# Shaping a nanobody against a Holliday junction resolvase

The target is a Holliday junction resolvase from the TACK group of archaea, a type of enzyme that cuts four-way DNA junctions. The site spans helices, strands and loops, mixing hydrophobic side chains with arginines and lysines.

Target sequence: MGASSYYKGRNREYYAMRLLKKKGWVCVRSAASHSPADILAAKNGVVRLIQVKSGKINLKERKDLKRWAKAFKAKAEVWHFKNGRIIKETLKIVKERRG

Starting nanobody: QVQLVESGGGSVQAGGSLRLSCAASGNTFRWFLMGWFRQGPGKEREGVASILTATGRTYYTDSVKGRFTISQDNAKNTIYLQMNSLKPEDTAMYFCAGFALTGVTGGYLEARPYWGRGTQVTVSS

Co-folded model of the target and the binder:
């Protein structure tokens, strides 16, 4: 279930996408290092922008993810992989956002 | 190689209209998500409008809702931003951005983000 340190980042993204696909989300992995999200998921017009992390998300990444989510009226999420578990955090967007 | 090219910027009096275009060049990539961002003087870049290109569903930031309309022409790989009832606070460099579908790896769709160079919009009172 977990991955070796060599493959941890890519394996985490792959695993998250598998969970999303099982629930009917169309998933796209972003291949670029400057992407605001690791995974973009869409279902019935709802868009989720997801960063997959083994640790804390830095301030720049957090701001970029929120900016893109606000622009696309998407949910901004961080999935934290800790001790074989996923802790999902939904980032707060300014009050005018409706999910 | 893929480039996003904005056009249609310029100067206009308050209350006026402008139409921005963003065309993708270099190939025939399908796009997953495209949108417009802007950066005013001394301000951080902010999202303005977006479109989920496969479904045509659109999204707007509150400050432009009812005044701006994003649309697409998939045959030309182009999105537009019709900006009506322009205000001085709309003055900004406007950027097109999006995620292009570039392939499939291991059975999963792959995308890459692209940014345009921007087009200036200036609204005078």
């Amino acid at each position: 279930m977990g991955a070796s340190s060599y493959y941890k980042g890519r394996n985490r993204e792959y695993y998250a996408m598998r969970l999303l696909k099982k629930k009917g989300w169309v998933c796209v992995r972003s291949a670029a290092s400057h992407s605001p999200a690791d995974i973009l998921a869409a279902k019935n017009g709802v868009v989720r922008l997801i960063q997959v992390k083994s640790g804390k998300i830095n301030l720049k990444e957090r701001k970029d993810l929120k900016r893109w989510a606000k622009a696309f009226k998407a949910k901004a999420e961080v999935w934290h992989f800790k001790n074989g578990r996923i802790i999902k955090e939904t980032l707060k967007i300014v009050k005018e956002r409706r999910g | 190689q893929v480039q996003l090219v904005e056009s249609g910027g310029g100067s206009v009096q308050a209350g006026g209209s402008l139409r921005l275009s963003c065309a993708a060049s270099g190939n025939t990539f399908r796009w997953f998500l495209m949108g417009w961002f802007r950066q005013g003087p001394g301000k951080e870049r902010e999202g303005v409008a977006s479109i989920l290109t496969a479904t045509g569903r659109t999204y707007y930031t509150d400050s432009v809702k009812g005044r701006f309309t994003i649309s697409q022409d998939n045959a030309k790989n182009t999105i537009y931003l019709q900006m009506n009832s322009l205000k001085p606070e709309d003055t900004a460099m406007y950027f097109c951005a999006g995620f292009a579908l570039t392939g499939v790896t291991g059975g999963y769709l792959e995308a890459r983000p692209y940014w345009g160079r921007g087009t200036q919009v200036t609204v005078s009172s």

All structures and binding outcomes here were computed from models of the complex, not measured. Numbering is sequential along each chain, not by an antibody scheme. Every mutation was in the binder, and each variant was built from and compared with the reference, the best design up to that point.

## Variant 1

With Y59->R, A97->F, F99->L and L101->T in place, the binder was predicted to fall far short of the starting reference. Binder Y59 had hydrogen-bonded to the backbone of target G45, while A97, F99 and L101 covered a hydrophobic patch including target V28, L40 and W68. No reliable pose emerged, so disrupted packing is only a plausible explanation.

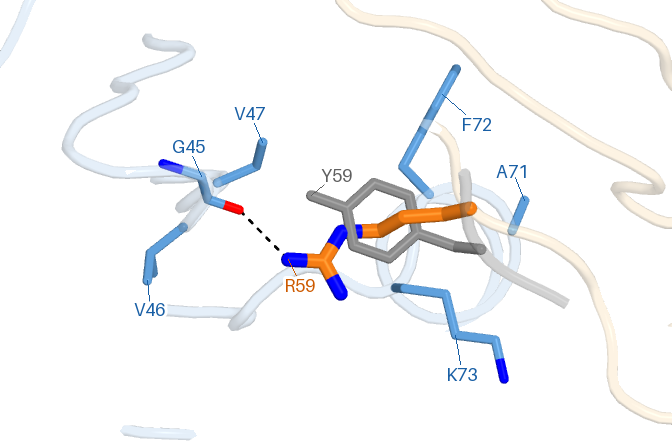
Y59->R near target G45, F72 and K73, with the old side chain gray, the new one orange and target residues blue. Here and below, any dashes link polar atoms that lie close in one sampled model; the text counts only contacts that most of the models share.

## Variant 2

Given F32->I, L33->V, F99->L and L109->V, the complex was expected to be much less stable. The original side chains rested against target V28, L40, W68 and F72. The smaller replacements may have left gaps despite remaining hydrophobic, though the binder's position was uncertain.

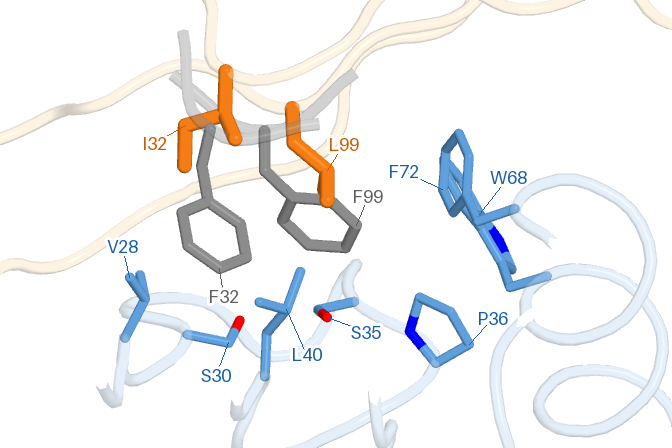
F99->L and F32->I beside target V28, L40 and W68.

## Variant 3

For L33->A, G98->M, Y108->Q and E110->D, predicted engagement faded sharply. Binder Y108 had lain against target Y14, M17 and K21, and E110 had formed a salt bridge with target R29. Losing the ring and shortening the acid could have weakened both interactions, but there was no dependable pose to check.

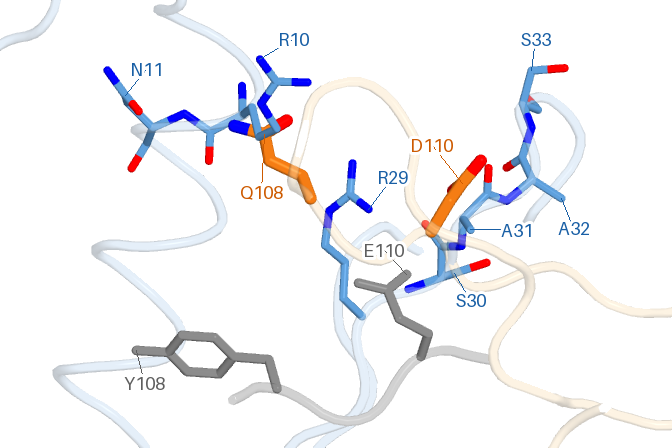
Y108->Q and E110->D overlaid on the reference pose, near target R10, R29 and A31.

## Variant 4

When the binder took on L109->K, E110->W and R112->T, modelled engagement was severely impaired. Its placement was unresolved, but the mutations removed the acidic partner of target R29 and put a lysine where leucine had touched target V28. That chemistry probably suited this basic region poorly.

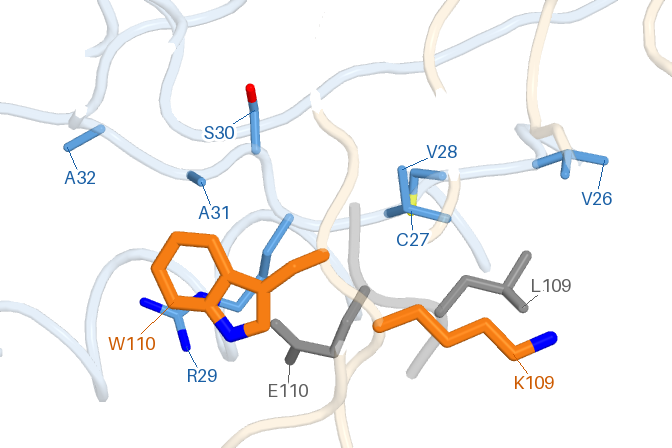
E110->W and L109->K by target V28, R29 and S30.

## Variant 5

The binder bearing S50->D, G98->N and F99->P was predicted to stick far worse than the reference. Binder S50 had hydrogen-bonded to the backbone of target A71, and F99 had contacted target P36, L40 and W68. No clear pose resulted, perhaps because aspartate cannot normally donate that bond and proline lacks phenylalanine's reach.

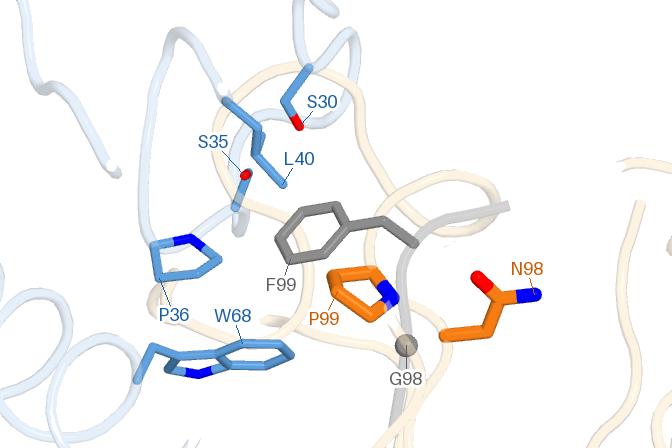
F99->P and G98->N overlaid on the reference pose, near target P36, L40 and W68.

## Variant 6

Next came F32->M, L33->F and A111->H, giving a much looser predicted binder. Binder A111 had sat against target V28, its backbone hydrogen-bonded to those of target R29 and A31. Histidine may have crowded this close pairing, although the model was too uncertain to show it.

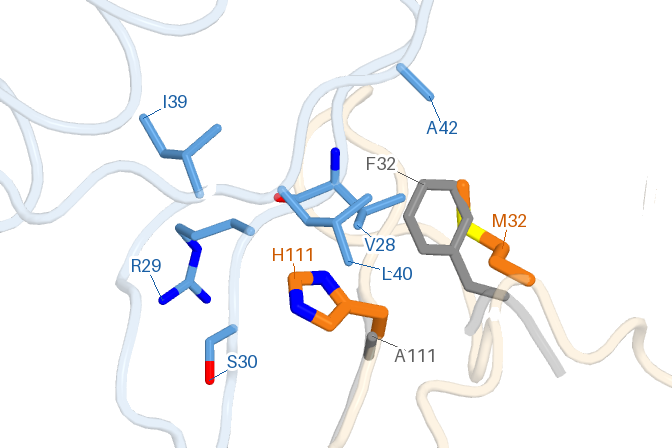
A111->H and F32->M around target V28, R29 and L40.

## Variant 7

With Y59->N, F99->L, L101->F and E110->Y, the binder was predicted to underperform the reference badly. It gave up rings that had met target F72 and W68, along with the charge that paired with target R29. Without a trustworthy pose, none of these losses could be singled out.

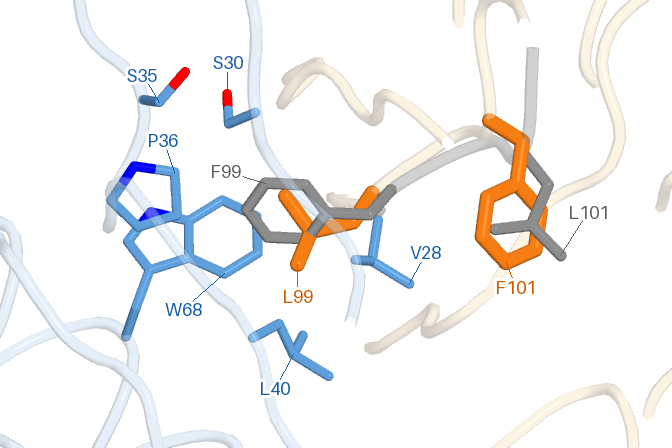
F99->L and L101->F near target V28, L40 and W68.

## Variant 8

After L33->G, G35->L, A97->Y and G98->V, the computed complex was less stable. The new L35 reached target A71 and F72, and Y97 touched target W68 as alanine had. However, binder positions 33 and 50 no longer packed against target F72, and positions 98 and 99 lost target W68. The added bulk may have displaced useful packing, outweighing new contacts such as a hydrogen bond from binder E110 to target Y14.

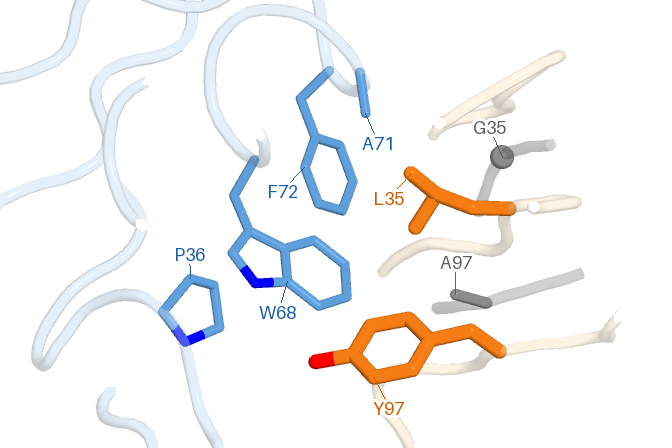
A97->Y and G35->L beside target W68, A71 and F72.

## Variant 9

The G98->A, Y108->A and E110->N variant's predicted engagement dropped steeply. No convincing pose was found. Plausibly, alanine could not cover target Y14, M17 and K21 as tyrosine had, and neutral asparagine could not replace the salt bridge to target R29.

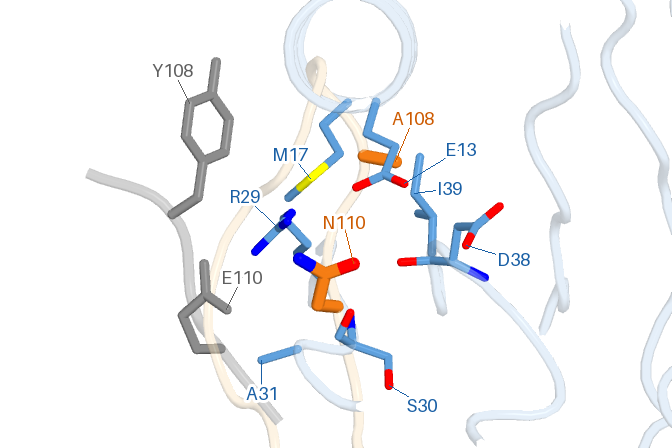
Y108->A and E110->N overlaid on the reference pose, near target M17 and R29.

## Variant 10

On acquiring S50->I, Y108->I and A111->D, the binder was expected to engage far more weakly. It lost the hydroxyl that bonded to target A71 and the ring beside target Y14, and gained a charge where alanine had met hydrophobic target V28. Any of these could have hurt, and the new geometry remained unclear.

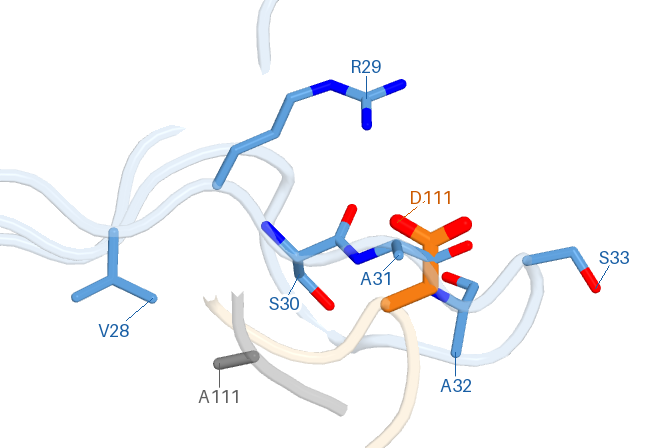
A111->D overlaid on the reference pose, by target V28, R29 and A31.

## Variant 11

Carrying L33->Y, Y59->H and L109->Y, the binder was predicted to hold on much less well than the reference. Binder L33 and Y59 had both touched target F72, and L109 had touched target V28. The tyrosines may have been too bulky for the leucine sites, but no reliable complex supported that idea.

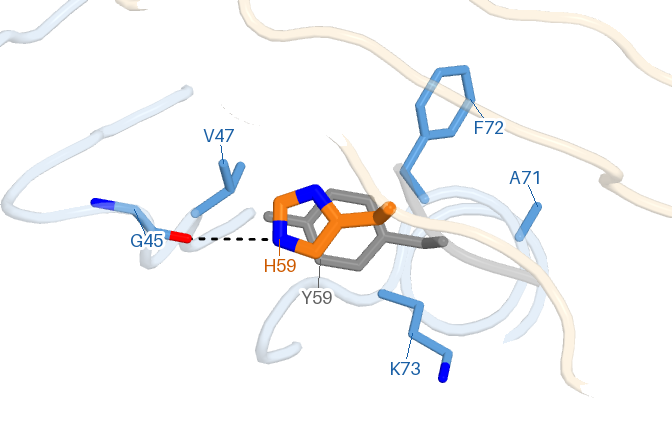
Y59->H near target G45, F72 and K73.

## Variant 12

The mutations here were L33->Y, L52->V and P113->G, and predicted binding was far looser. Binder L52 had contacted target V47, and P113 target A32 and S35. The pose was uncertain, though a shorter valine and a flexible glycine could have loosened both contacts.

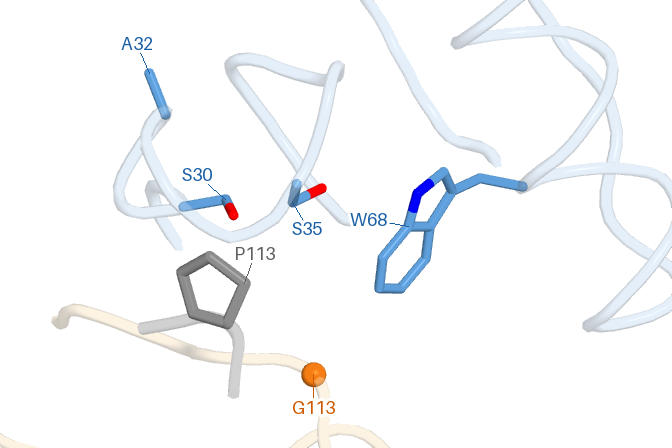
P113->G beside target A32, S35 and W68.

## Variant 13

With S50->L, G98->K, G107->E and R112->L installed, the binder trailed far behind the reference in the predictions. Only S50 had made substantial contact, with target A71 and F72; the others had merely grazed the surface. With no credible new pose, the contacts leave this result largely unexplained.

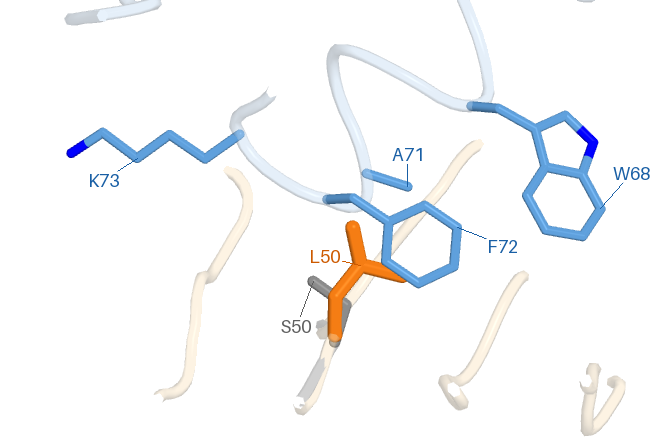
S50->L overlaid on the reference pose, near target A71 and F72.

## Variant 14

Once the binder acquired R30->G, R57->T, Y108->F and L109->S, the complex was predicted to be more stable. F108 kept tyrosine's contacts with target Y14, M17 and K21 and added target R18 and C27, suggesting that the ring settled more snugly without its hydroxyl.

S109 preserved both the contact with target V28 and the backbone hydrogen bond to target R29, so neither required leucine. T57 only brushed target G45, where arginine had packed, and binder position 30 had no steady contact before or after. No mutation was tested alone, and all four were carried into the new reference.

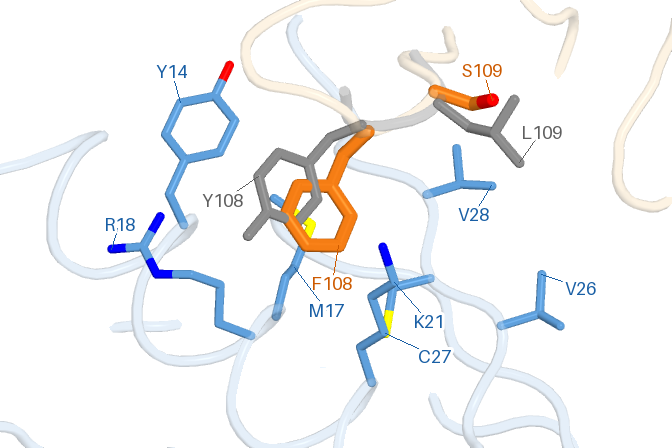
Y108->F and L109->S among target Y14, M17, R18, K21 and V28.

## Variant 15

With F99->S, G106->A and A111->W, modelled engagement fell far below that of the new reference. Serine removed the ring that had met target L40 and W68, while tryptophan added bulk where the binder's backbone bonded to target R29, S30 and A31. A cavity or a clash could explain why no firm pose appeared.

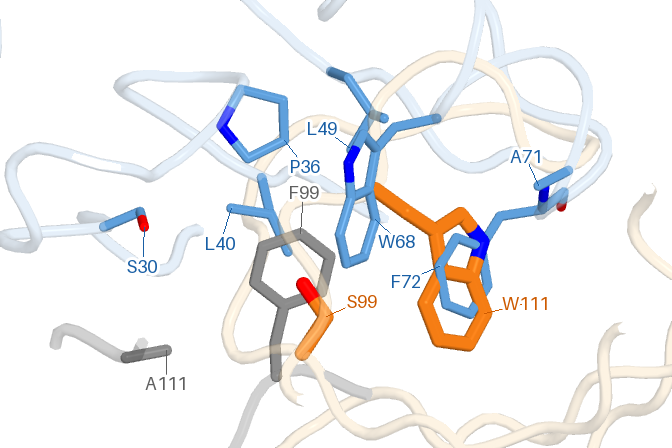
F99->S and A111->W overlaid on the reference pose, near target S30, L40 and W68.

## Variant 16

When the binder took on F29->L, F99->W and P113->F, its predicted engagement was enhanced. W99 retained target L40 and W68, traded P36 for S35 and F72, and hydrogen-bonded to target S30, which phenylalanine's side chain cannot do.

F113 kept proline's contact with target W68 and exchanged target A32 and S35 for H34 and F72. The larger rings probably filled this aromatic patch more completely, although their separate contributions are unknown. Binder position 29 remained without steady contact. All three mutations joined the reference.

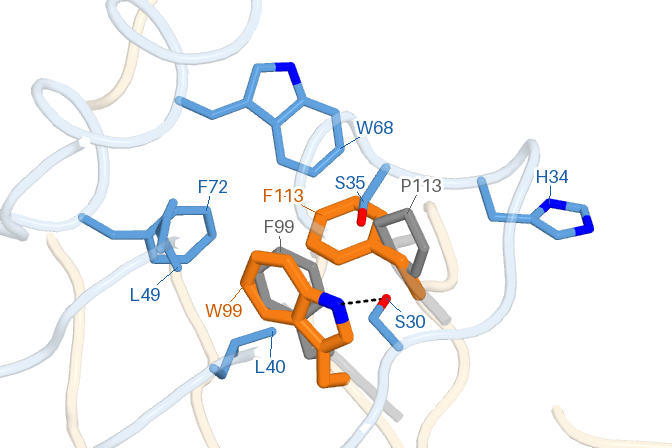
F99->W and P113->F among target S30, H34, W68 and F72.

## Variant 17

The binder bearing L33->I, S50->A, Y59->I and A111->P was predicted to stick far worse than that reference. The first three positions had covered target L40, F72 and K73. Proline lacks a backbone NH and may have broken position 111's pairing with target R29 and A31, though the variant could not be placed reliably.

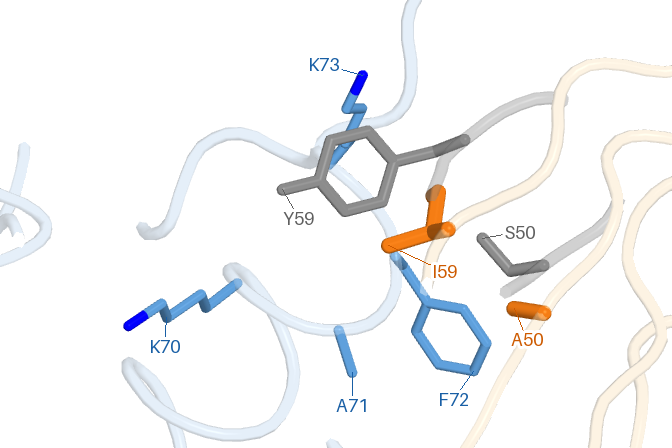
Y59->I and S50->A by target A71, F72 and K73.

## The final design and what the target wants

Variant 16 was the best overall, with a confidently modelled interface and far better predicted binding than the start. It carried F29->L, R30->G, R57->T, F99->W, Y108->F, L109->S and P113->F.

Final sequence: QVQLVESGGGSVQAGGSLRLSCAASGNTLGWFLMGWFRQGPGKEREGVASILTATGTTYYTDSVKGRFTISQDNAKNTIYLQMNSLKPEDTAMYFCAGWALTGVTGGFSEARFYWGRGTQVTVSS

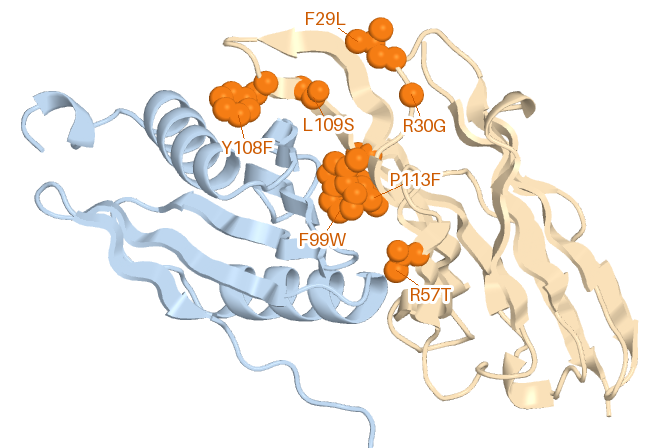
The final complex, with the target pale blue, the binder pale orange and side chains that differ from the start as orange spheres.

Because mutations always came in groups, lessons about single positions are inferences. The predictions favor aromatic side chains in the binder's CDR3 loop: W99 and F113 against target W68 and F72, and F108 along the target helix bearing Y14, M17 and K21. Between those patches, they favor backbone pairing with target R29 and A31 through compact S109 and A111, with E110 supplying a salt bridge to target R29. Binder F32, L33, S50, L52 and Y59 complete the surrounding packing.

The predictions argue against removing the rings at binder positions 59, 99 or 108, shortening or neutralizing E110, and putting bulk, charge or proline at 111. Every variant that replaced binder L33, S50 or G98 also fared worse, so the models favor keeping those residues.